# A nanobody against an SbsA Ig-like domain

The surface covered by the nanobody ran from an acidic group of loop residues, across exposed hydrophobic side chains, to the edge of a β-strand. It belonged to an SbsA Ig-like domain-containing protein from a Poribacteria bacterium. All structures and changes in binding described here were computed, and none was checked by measurement.

Target sequence: MAGSPVRRWARAAPGVALAALISVLHVGCDGDSDGVDLGDVTPPSVLATSPMAGDEAGPDVRLTVVFDEDVDSGSAADGISLIGVAGSVAYDAPTRTAAFEPDEPLDPGAYTLSIRSVRDLAGNVMVGAVTVSFVVR

Starting nanobody: QVKLQESGGGLVQPGGSLRLSCASSVPLLSLSNMGWYRQAPGKQRELVAGISKHGRTLYADSVKGRFTISRDDAKNTVFLQMNSLTTEDTAVYYCNAQIIRGNQLLFYWGQGTQVTVSS

A model of the two together, with the target as the first chain:
Amino acid sequence: MAGSPVRRWARAAPGVALAALISVLHVGCDGDSDGVDLGDVTPPSVLATSPMAGDEAGPDVRLTVVFDEDVDSGSAADGISLIGVAGSVAYDAPTRTAAFEPDEPLDPGAYTLSIRSVRDLAGNVMVGAVTVSFVVR
Amino acid sequence: QVKLQESGGGLVQPGGSLRLSCASSVPLLSLSNMGWYRQAPGKQRELVAGISKHGRTLYADSVKGRFTISRDDAKNTVFLQMNSLTTEDTAVYYCNAQIIRGNQLLFYWGQGTQVTVSS
Repeated sequence: MAGSPVRRWARAAPGVALAALISVLHVGCDGDSDGVDLGDVTPPSVLATSPMAGDEAGPDVRLTVVFDEDVDSGSAADGISLIGVAGSVAYDAPTRTAAFEPDEPLDPGAYTLSIRSVRDLAGNVMVGAVTVSFVVR
Repeated sequence: QVKLQESGGGLVQPGGSLRLSCASSVPLLSLSNMGWYRQAPGKQRELVAGISKHGRTLYADSVKGRFTISRDDAKNTVFLQMNSLTTEDTAVYYCNAQIIRGNQLLFYWGQGTQVTVSS
């Protein structure tokens, strides 16, 4: 798998058939079976990150956020940042994973990943902001 | 302080089943998400299955269709039902819980339980 973006999450996340999790809500009643559930008033939540809080990482770390459902890629790109660090965000819908890639290798120090205002495909916005603090050595 | 206690690991033959349990010292409804991770010898710890407080689930591709994560809020316990086990599932399995405090996502880990799939 060329370019595995995160050594732990990319291997665990890429093959999760994230679309299949939406089908768990398919109860056989008409009107609720769209790809966007009309009853979906539940915001997305952060299911996993790499690094995790308190983790130690190298300078070339790629930062990832896994959501519990598919999210709007633009809102993920706008809402995910490493505070004080220039970089870019890409979102991979099949794995429900957003990756923040710093423009330059990170200097040693403490860093905070910030996730805010990410919305699902039904338009529900995550509740509050989420931060994850980690250390680069 | 969130404390997590795993149980249910052990030795099983290929094709067999195990059910892991993770008891939480706090109500599951007070946590953001829970999950199961595993670490095989010489490998990085990897997410196996996660479950959000809203009941949404996510599975690693290698376990999809064979493993099922579930939660029992009344018992403060998360389960991992593992069916059709293969030797590649041999690992220490760790329960993980997440809580948000002051917007900070905090992670808590259990001690781990060994699962060994061998003839």

Numbering runs sequentially along each chain and follows no antibody scheme. In the starting model, the binder's CDR2 faced the target's Asp40, Asp68 and Glu69, its CDR1 lay by Val46 and Leu47, and its CDR3 ran along Thr131. The binder's Tyr37, Phe107 and Trp109 surrounded the target's Met52. Each mutant was built from the best design so far, called the working design, and compared with it.

## The strand edge and the Leu47 patch

Y59D+N103S+L105F+L106V was predicted to bind worse. The binder settled in a somewhat different position, although Ser103 and Phe105 kept the backbone hydrogen bonds to the target's Thr131. Phe105 still met the target's Val130 but exchanged Val132 for Val46, while Val106 lost a faint contact with the target's Ala53. Position 59 had no lasting contact in either form. No single mutation could be blamed, and the starting design was retained.

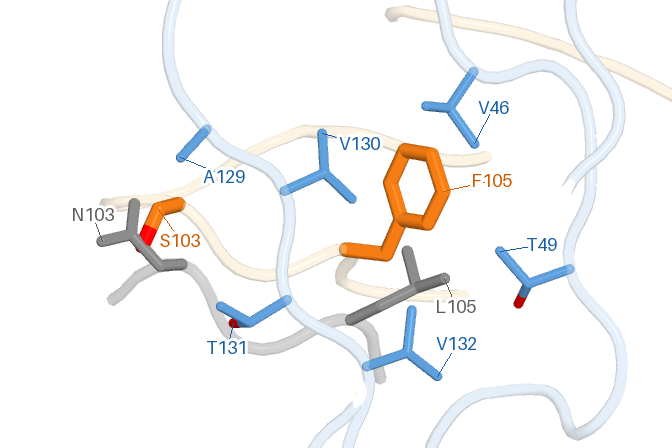
L105F and N103S near the target's Val46 and Ala129 to Val132, with old side chains in gray, new ones in orange and target residues in blue. Dashes in these pictures mark polar contacts in a single prediction; the discussion ignores those that don't recur across predictions.

L58G was predicted to be harmless, though no improvement, and was not kept. The binder's Leu58 had rested against the target's Leu47, whereas glycine only grazed it and the binder moved. That hydrophobic contact apparently contributed little, or the movement made up for it.

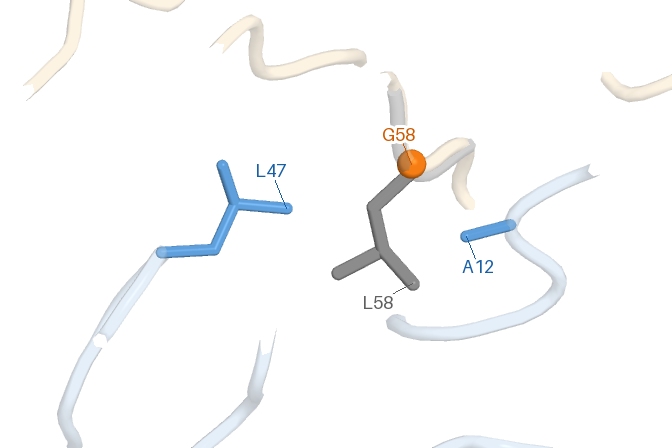
L58G beside the target's Leu47, with the old binder overlaid on the new pose.

Y59F+I100F+N103T+F107T underperformed badly in silico. No reliable complex emerged, so only the old contacts could be read. The binder's Phe107 had covered the target's Met52 and Ala53, Asn103 had paired with Thr131, Ile100 had brushed Val130, and Tyr59 had no regular partner. Threonine would cover much less of a methionine than an aromatic ring does, but that was only one possible cause.

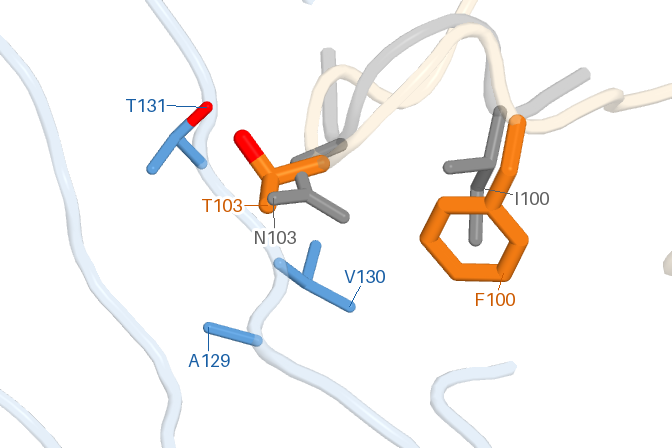
N103T and I100F alongside the target's Ala129, Val130 and Thr131.

On its own, L105F was predicted to destabilize the complex severely. The binder's Leu105 had fitted against the target's Val130 and Val132 while its backbone bonded to Thr131, and with phenylalanine the binder could not be placed with confidence. A rigid ring probably suited this spot less well than leucine. It had found room in the first mutant, but with other mutations present and in an altered, less favorable complex.

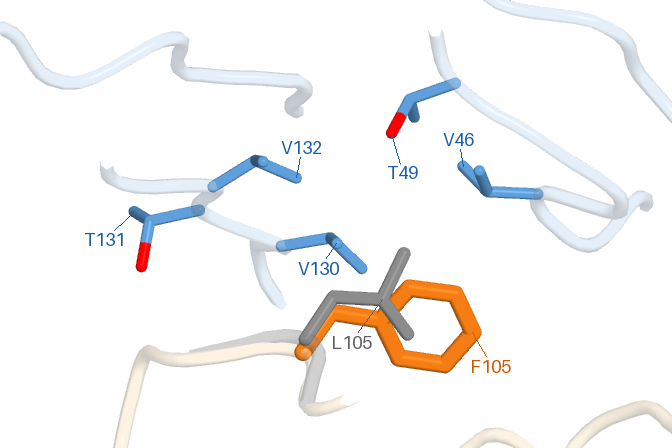
L105F near the target's Val130, Thr131 and Val132, with the mutant overlaid on the earlier pose.

## CDR1 and CDR2 along the target's loops

N33V was predicted to be harmful. Valine preserved the contact that the binder's Asn33 had made with the target's Leu47, but lost the hydrogen bond to the backbone of Val46. Despite the hydrophobic neighbors, this position seemed to need a polar group able to satisfy exposed main chain.

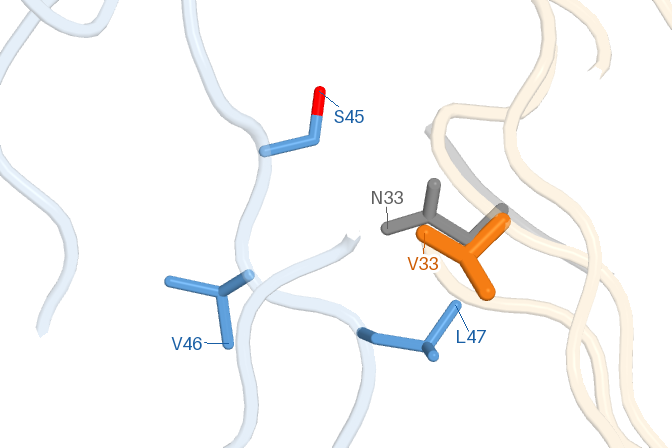
N33V next to the target's Ser45, Val46 and Leu47.

H54R+R56M+L58Q+F107W was predicted to bind far worse, and gave no dependable model of the complex. The binder's Arg56 had formed salt bridges with the target's Asp40, Asp68 and Glu69 and hydrogen bonds to the backbone of Thr42 and Pro43. Methionine could supply neither. That was a plausible cause, but the binder's contacts from His54 to Thr42, Leu58 to Leu47 and Phe107 to Met52 were all put at risk too.

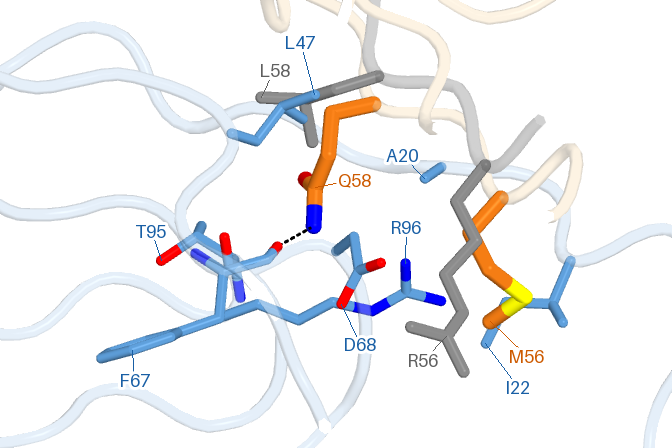
L58Q and R56M, with target residues including Leu47, Asp68 and Arg96.

L29I+K53N+H54Y+Q104D outperformed the working design in silico. As the binder adjusted its position, Tyr54 extended over the target's Pro43 as well as Thr42, which histidine had already reached. Aromatic rings often stack well against proline. The binder's Asp104 made a hydrogen bond to Thr131, which glutamine had only skimmed, and Arg56 gained one to Thr42. Positions 29 and 53 had no persistent contact before or after. The credit could not be divided, and all four mutations entered the working design.

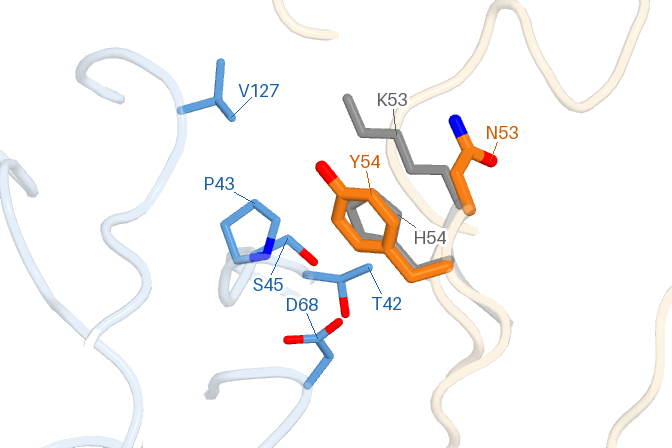
H54Y and K53N near the target's Thr42, Pro43, Ser45 and Asp68.

## The acidic patch and neighboring contacts

R56K was predicted to be very harmful. Although the charge was conserved, no credible binding mode remained. The flat guanidinium of the binder's Arg56 had donated hydrogen bonds in several directions, linking the target's carboxylates with Thr42 and Pro43. Lysine's shorter side chain and compact amino group presumably could not span that arrangement.

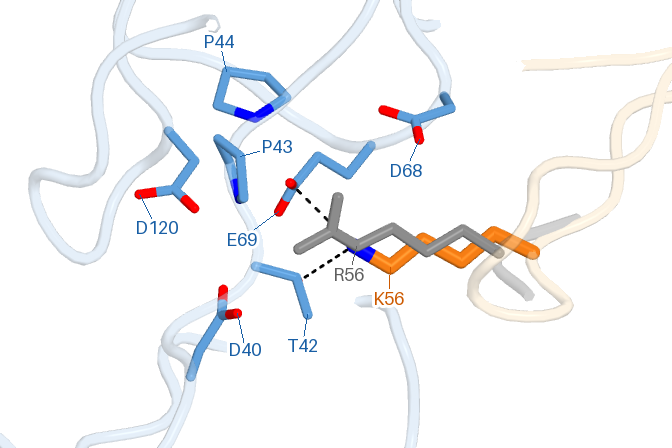
R56K among the target's Asp40, Thr42, Pro43, Asp68 and Glu69.

With N33Y+G50D+Y54R+F107Y, predicted binding became much worse, and the binder's placement was uncertain. The mutant removed the Asn33 amide that had bonded to the target's Val46 and the Tyr54 ring that had covered Thr42 and Pro43. It also put a charge at Gly50, close to the target's Leu47, and added a hydroxyl to the ring facing Met52. Any of these could have contributed.

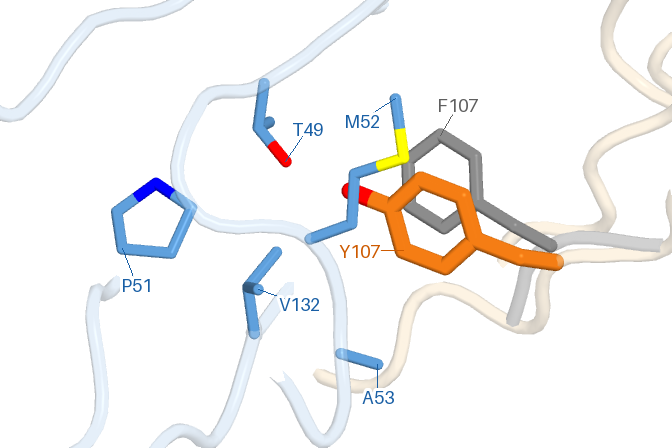
F107Y near the target's Pro51, Met52 and Ala53, with the mutant overlaid on the earlier pose.

R56Q was predicted to destabilize the complex greatly, again leaving no trustworthy model. Glutamine can donate hydrogen bonds, but it lacks the charge and reach with which the binder's arginine had engaged the target's Asp40, Asp68 and Glu69. Taken with the lysine result, this suggested that the site needed both the charge and the shape of arginine.

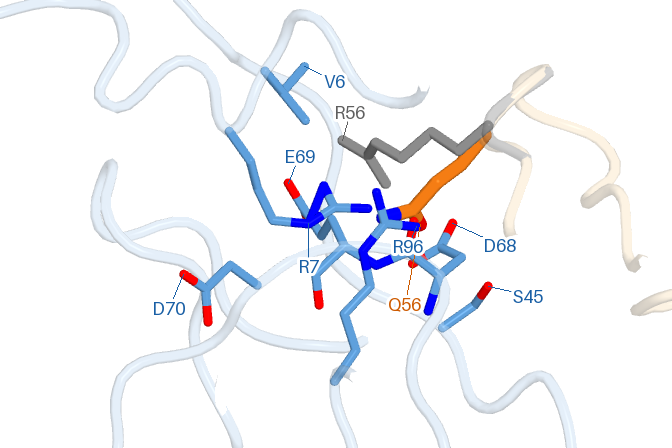
R56Q with target residues including Asp68, Glu69 and Asp70, the mutant overlaid on the earlier pose.

## CDR3 between Leu47 and Thr131

D104T underperformed in silico. The hydrogen bond from the binder's Asp104 to the target's Thr131 gave way to a glancing contact, and a closer fit of the binder's Ile100 against Val130 did not compensate. Aspartate's carboxylate was probably better placed to accept that bond than threonine's hydroxyl, so it stayed.

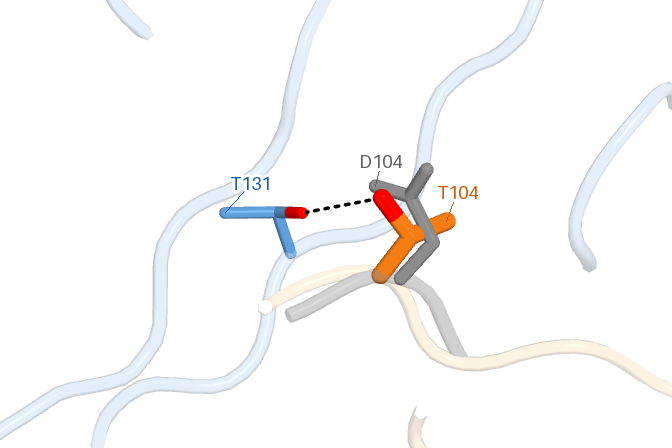
D104T beside the target's Thr131.

Q98G was predicted to bind far better. The binder's Gln98 had made a hydrogen bond to the backbone of the target's Leu47, and glycine made no sustained contact at all. Elsewhere, however, the binder's Tyr54 gained contact with Ser45 and Phe107 with Ala48, while Leu105 moved from Val132 to Val46. Removing the side chain may have let the surrounding loops seat more comfortably, which would have been worth more than the lost bond. Gly98 was carried forward.

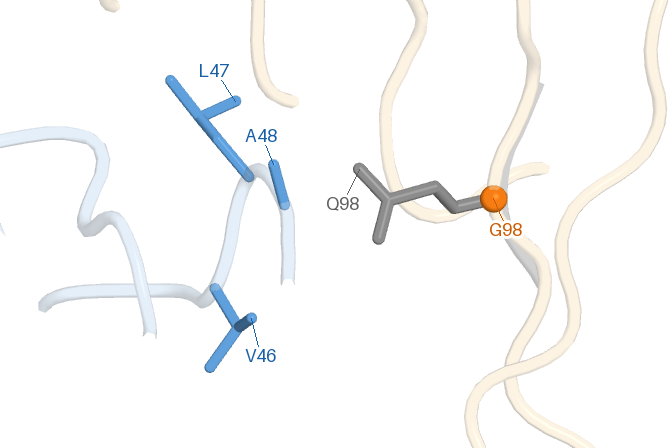
Q98G opposite the target's Val46, Leu47 and Ala48.

N53K+Y54H+G98Q+D104Q was predicted to be strongly harmful. It restored the starting sequence except for Ile29, and the binder shifted and recovered its old contacts. Gln98 bonded to the target's Leu47 again, but His54 reached only Thr42, Gln104 lost the bond to Thr131, and Lys53 found no partner. The binder's Leu105 returned from Val46 to Val132, and Phe107 left Ala48. This suggested that the earlier gains lay in the reverted positions as a group, and that L29I alone could not provide them.

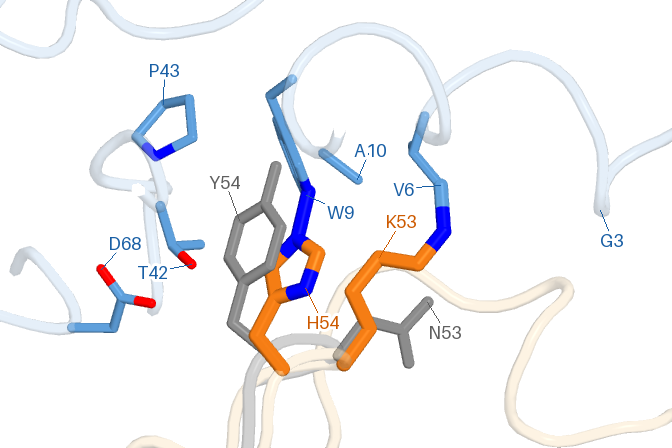
Y54H and N53K, with target residues including Thr42, Pro43 and Asp68.

For N103W, the prediction was worse binding. Like the binder's asparagine, tryptophan lay against the target's Ala129 and bonded to Thr131 through its backbone. The contacts did not explain the loss, but the large ring had found no additional partner.

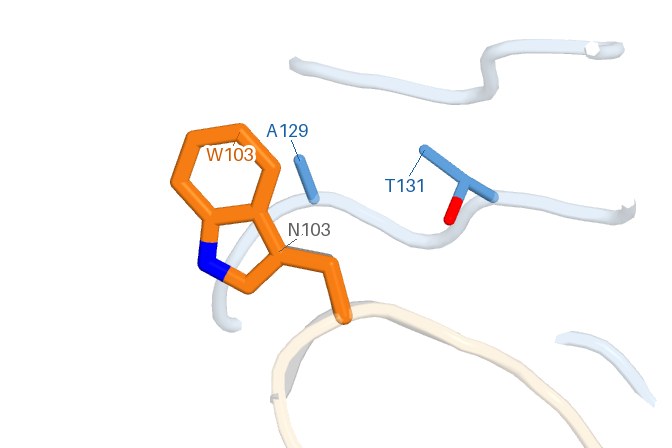
N103W next to the target's Ala129 and Thr131.

## Around Leu47 and Val130

G50A+Y54P+L58M+L106M underperformed by a wide margin in silico, even though several contacts grew as the binder repositioned. The binder's Ala50 pressed on the target's Leu47, Met106 met Ala53 more fully, and Asn33 gained a bond to the Leu47 backbone. Met58 kept Leu47 and traded Arg96, which leucine had by then reached, for Val66. Pro54, however, retained only Thr42 and gave up Pro43 and Ser45. Losing the ring and constraining the backbone near the binder's Arg56 may have outweighed the additions, though this was not tested separately.

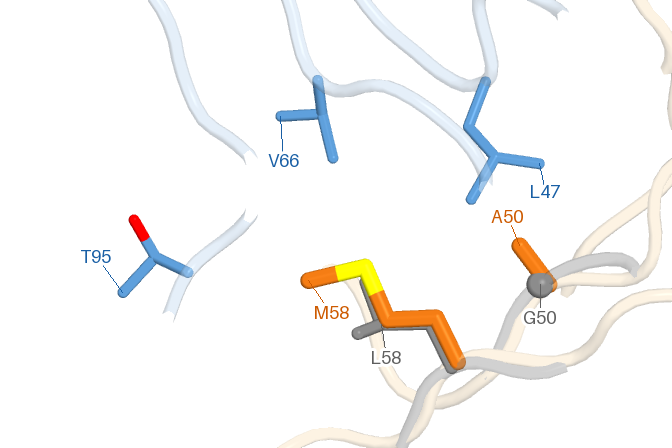
L58M and G50A near the target's Leu47, Val66 and Thr95, with the old binder overlaid on the new pose.

G50F+I100F was predicted to bind much worse, and no convincing complex was obtained. The binder's Gly50 and Ile100 had been in slight contact with the target's Leu47 and Val130, respectively. A light contact need not mean there is room for a ring, and one or both phenylalanines may have crowded the interface.

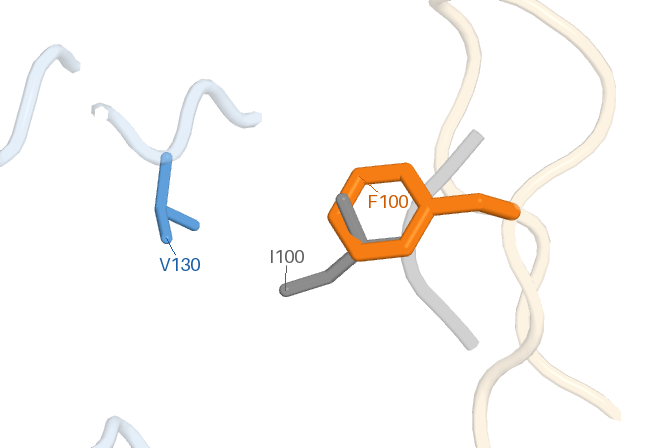
I100F beside the target's Val130, with the mutant overlaid on the earlier pose.

S32L+I100L was predicted to stabilize the complex. The binder's Leu100 sat against the target's Val130, which isoleucine had only brushed, and Leu32 came lightly onto Ser45 and Val46, where serine had made no steady contact. The binder's Asn33 added a hydrogen bond to the Leu47 backbone, and Asn53 formed one to Ser45. Leu105 regained Val132 at the expense of Val46, and Phe107 lost Ala48. Leucine branches farther from the backbone than isoleucine and may have fitted Val130 better, but neither mutation was tried alone. Both were kept.

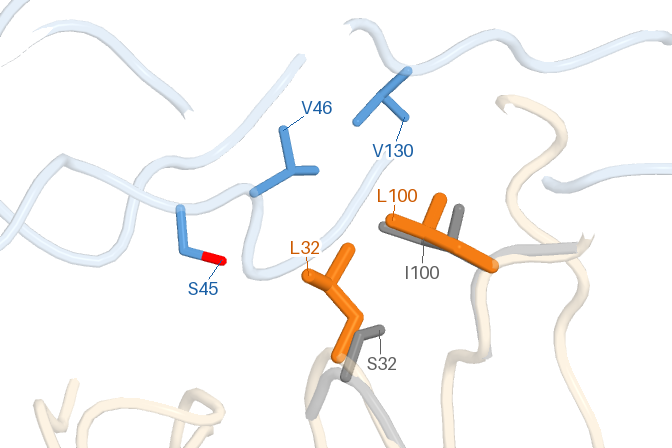
I100L and S32L near the target's Ser45, Val46 and Val130.

## The assembled interface

That mutant was the best design of the run. It carried L29I+S32L+K53N+H54Y+Q98G+I100L+Q104D, had a confidently modelled interface, and was predicted to bind far better than the starting nanobody.

Final nanobody: QVKLQESGGGLVQPGGSLRLSCASSVPLISLLNMGWYRQAPGKQRELVAGISNYGRTLYADSVKGRFTISRDDAKNTVFLQMNSLTTEDTAVYYCNAGILRGNDLLFYWGQGTQVTVSS

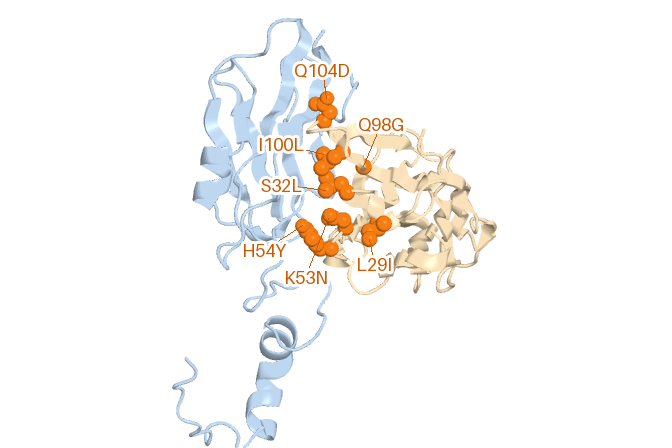
The final complex, with the target in pale blue, the binder in pale orange and the side chains that differ from the start as orange spheres.

At the acidic end of the site, the predictions favored arginine at binder position 56, bridging the target's Asp40, Asp68 and Glu69 and the neighboring backbone. In the middle, they favored Asn33 to bond with the target's main chain at Val46 and Leu47, and glycine over glutamine at 98. Along the strand, they favored backbone pairing from binder positions 103 and 105 to the target's Thr131, with Asp104 adding a hydrogen bond and Leu105 covering Val130 and Val132.

The binder's Tyr54 over Thr42 and Pro43, Asn53 and Leu32 by Ser45, and Leu100 against Val130 belonged to favored combinations, without individual proof. Its aromatic residues Tyr37, Phe107 and Trp109 remained around the target's Met52 but were never tested singly, while the Leu58 side chain appeared dispensable in the starting design.

The predictions argued against lysine or glutamine at binder position 56, valine at 33, threonine at 104 and large rings at 103 or 105, and less directly against phenylalanine at 50 or 100. Overall, they favored accurately placed polar groups at the target's acidic patch and exposed backbone, with moderately sized aliphatic side chains against its valines.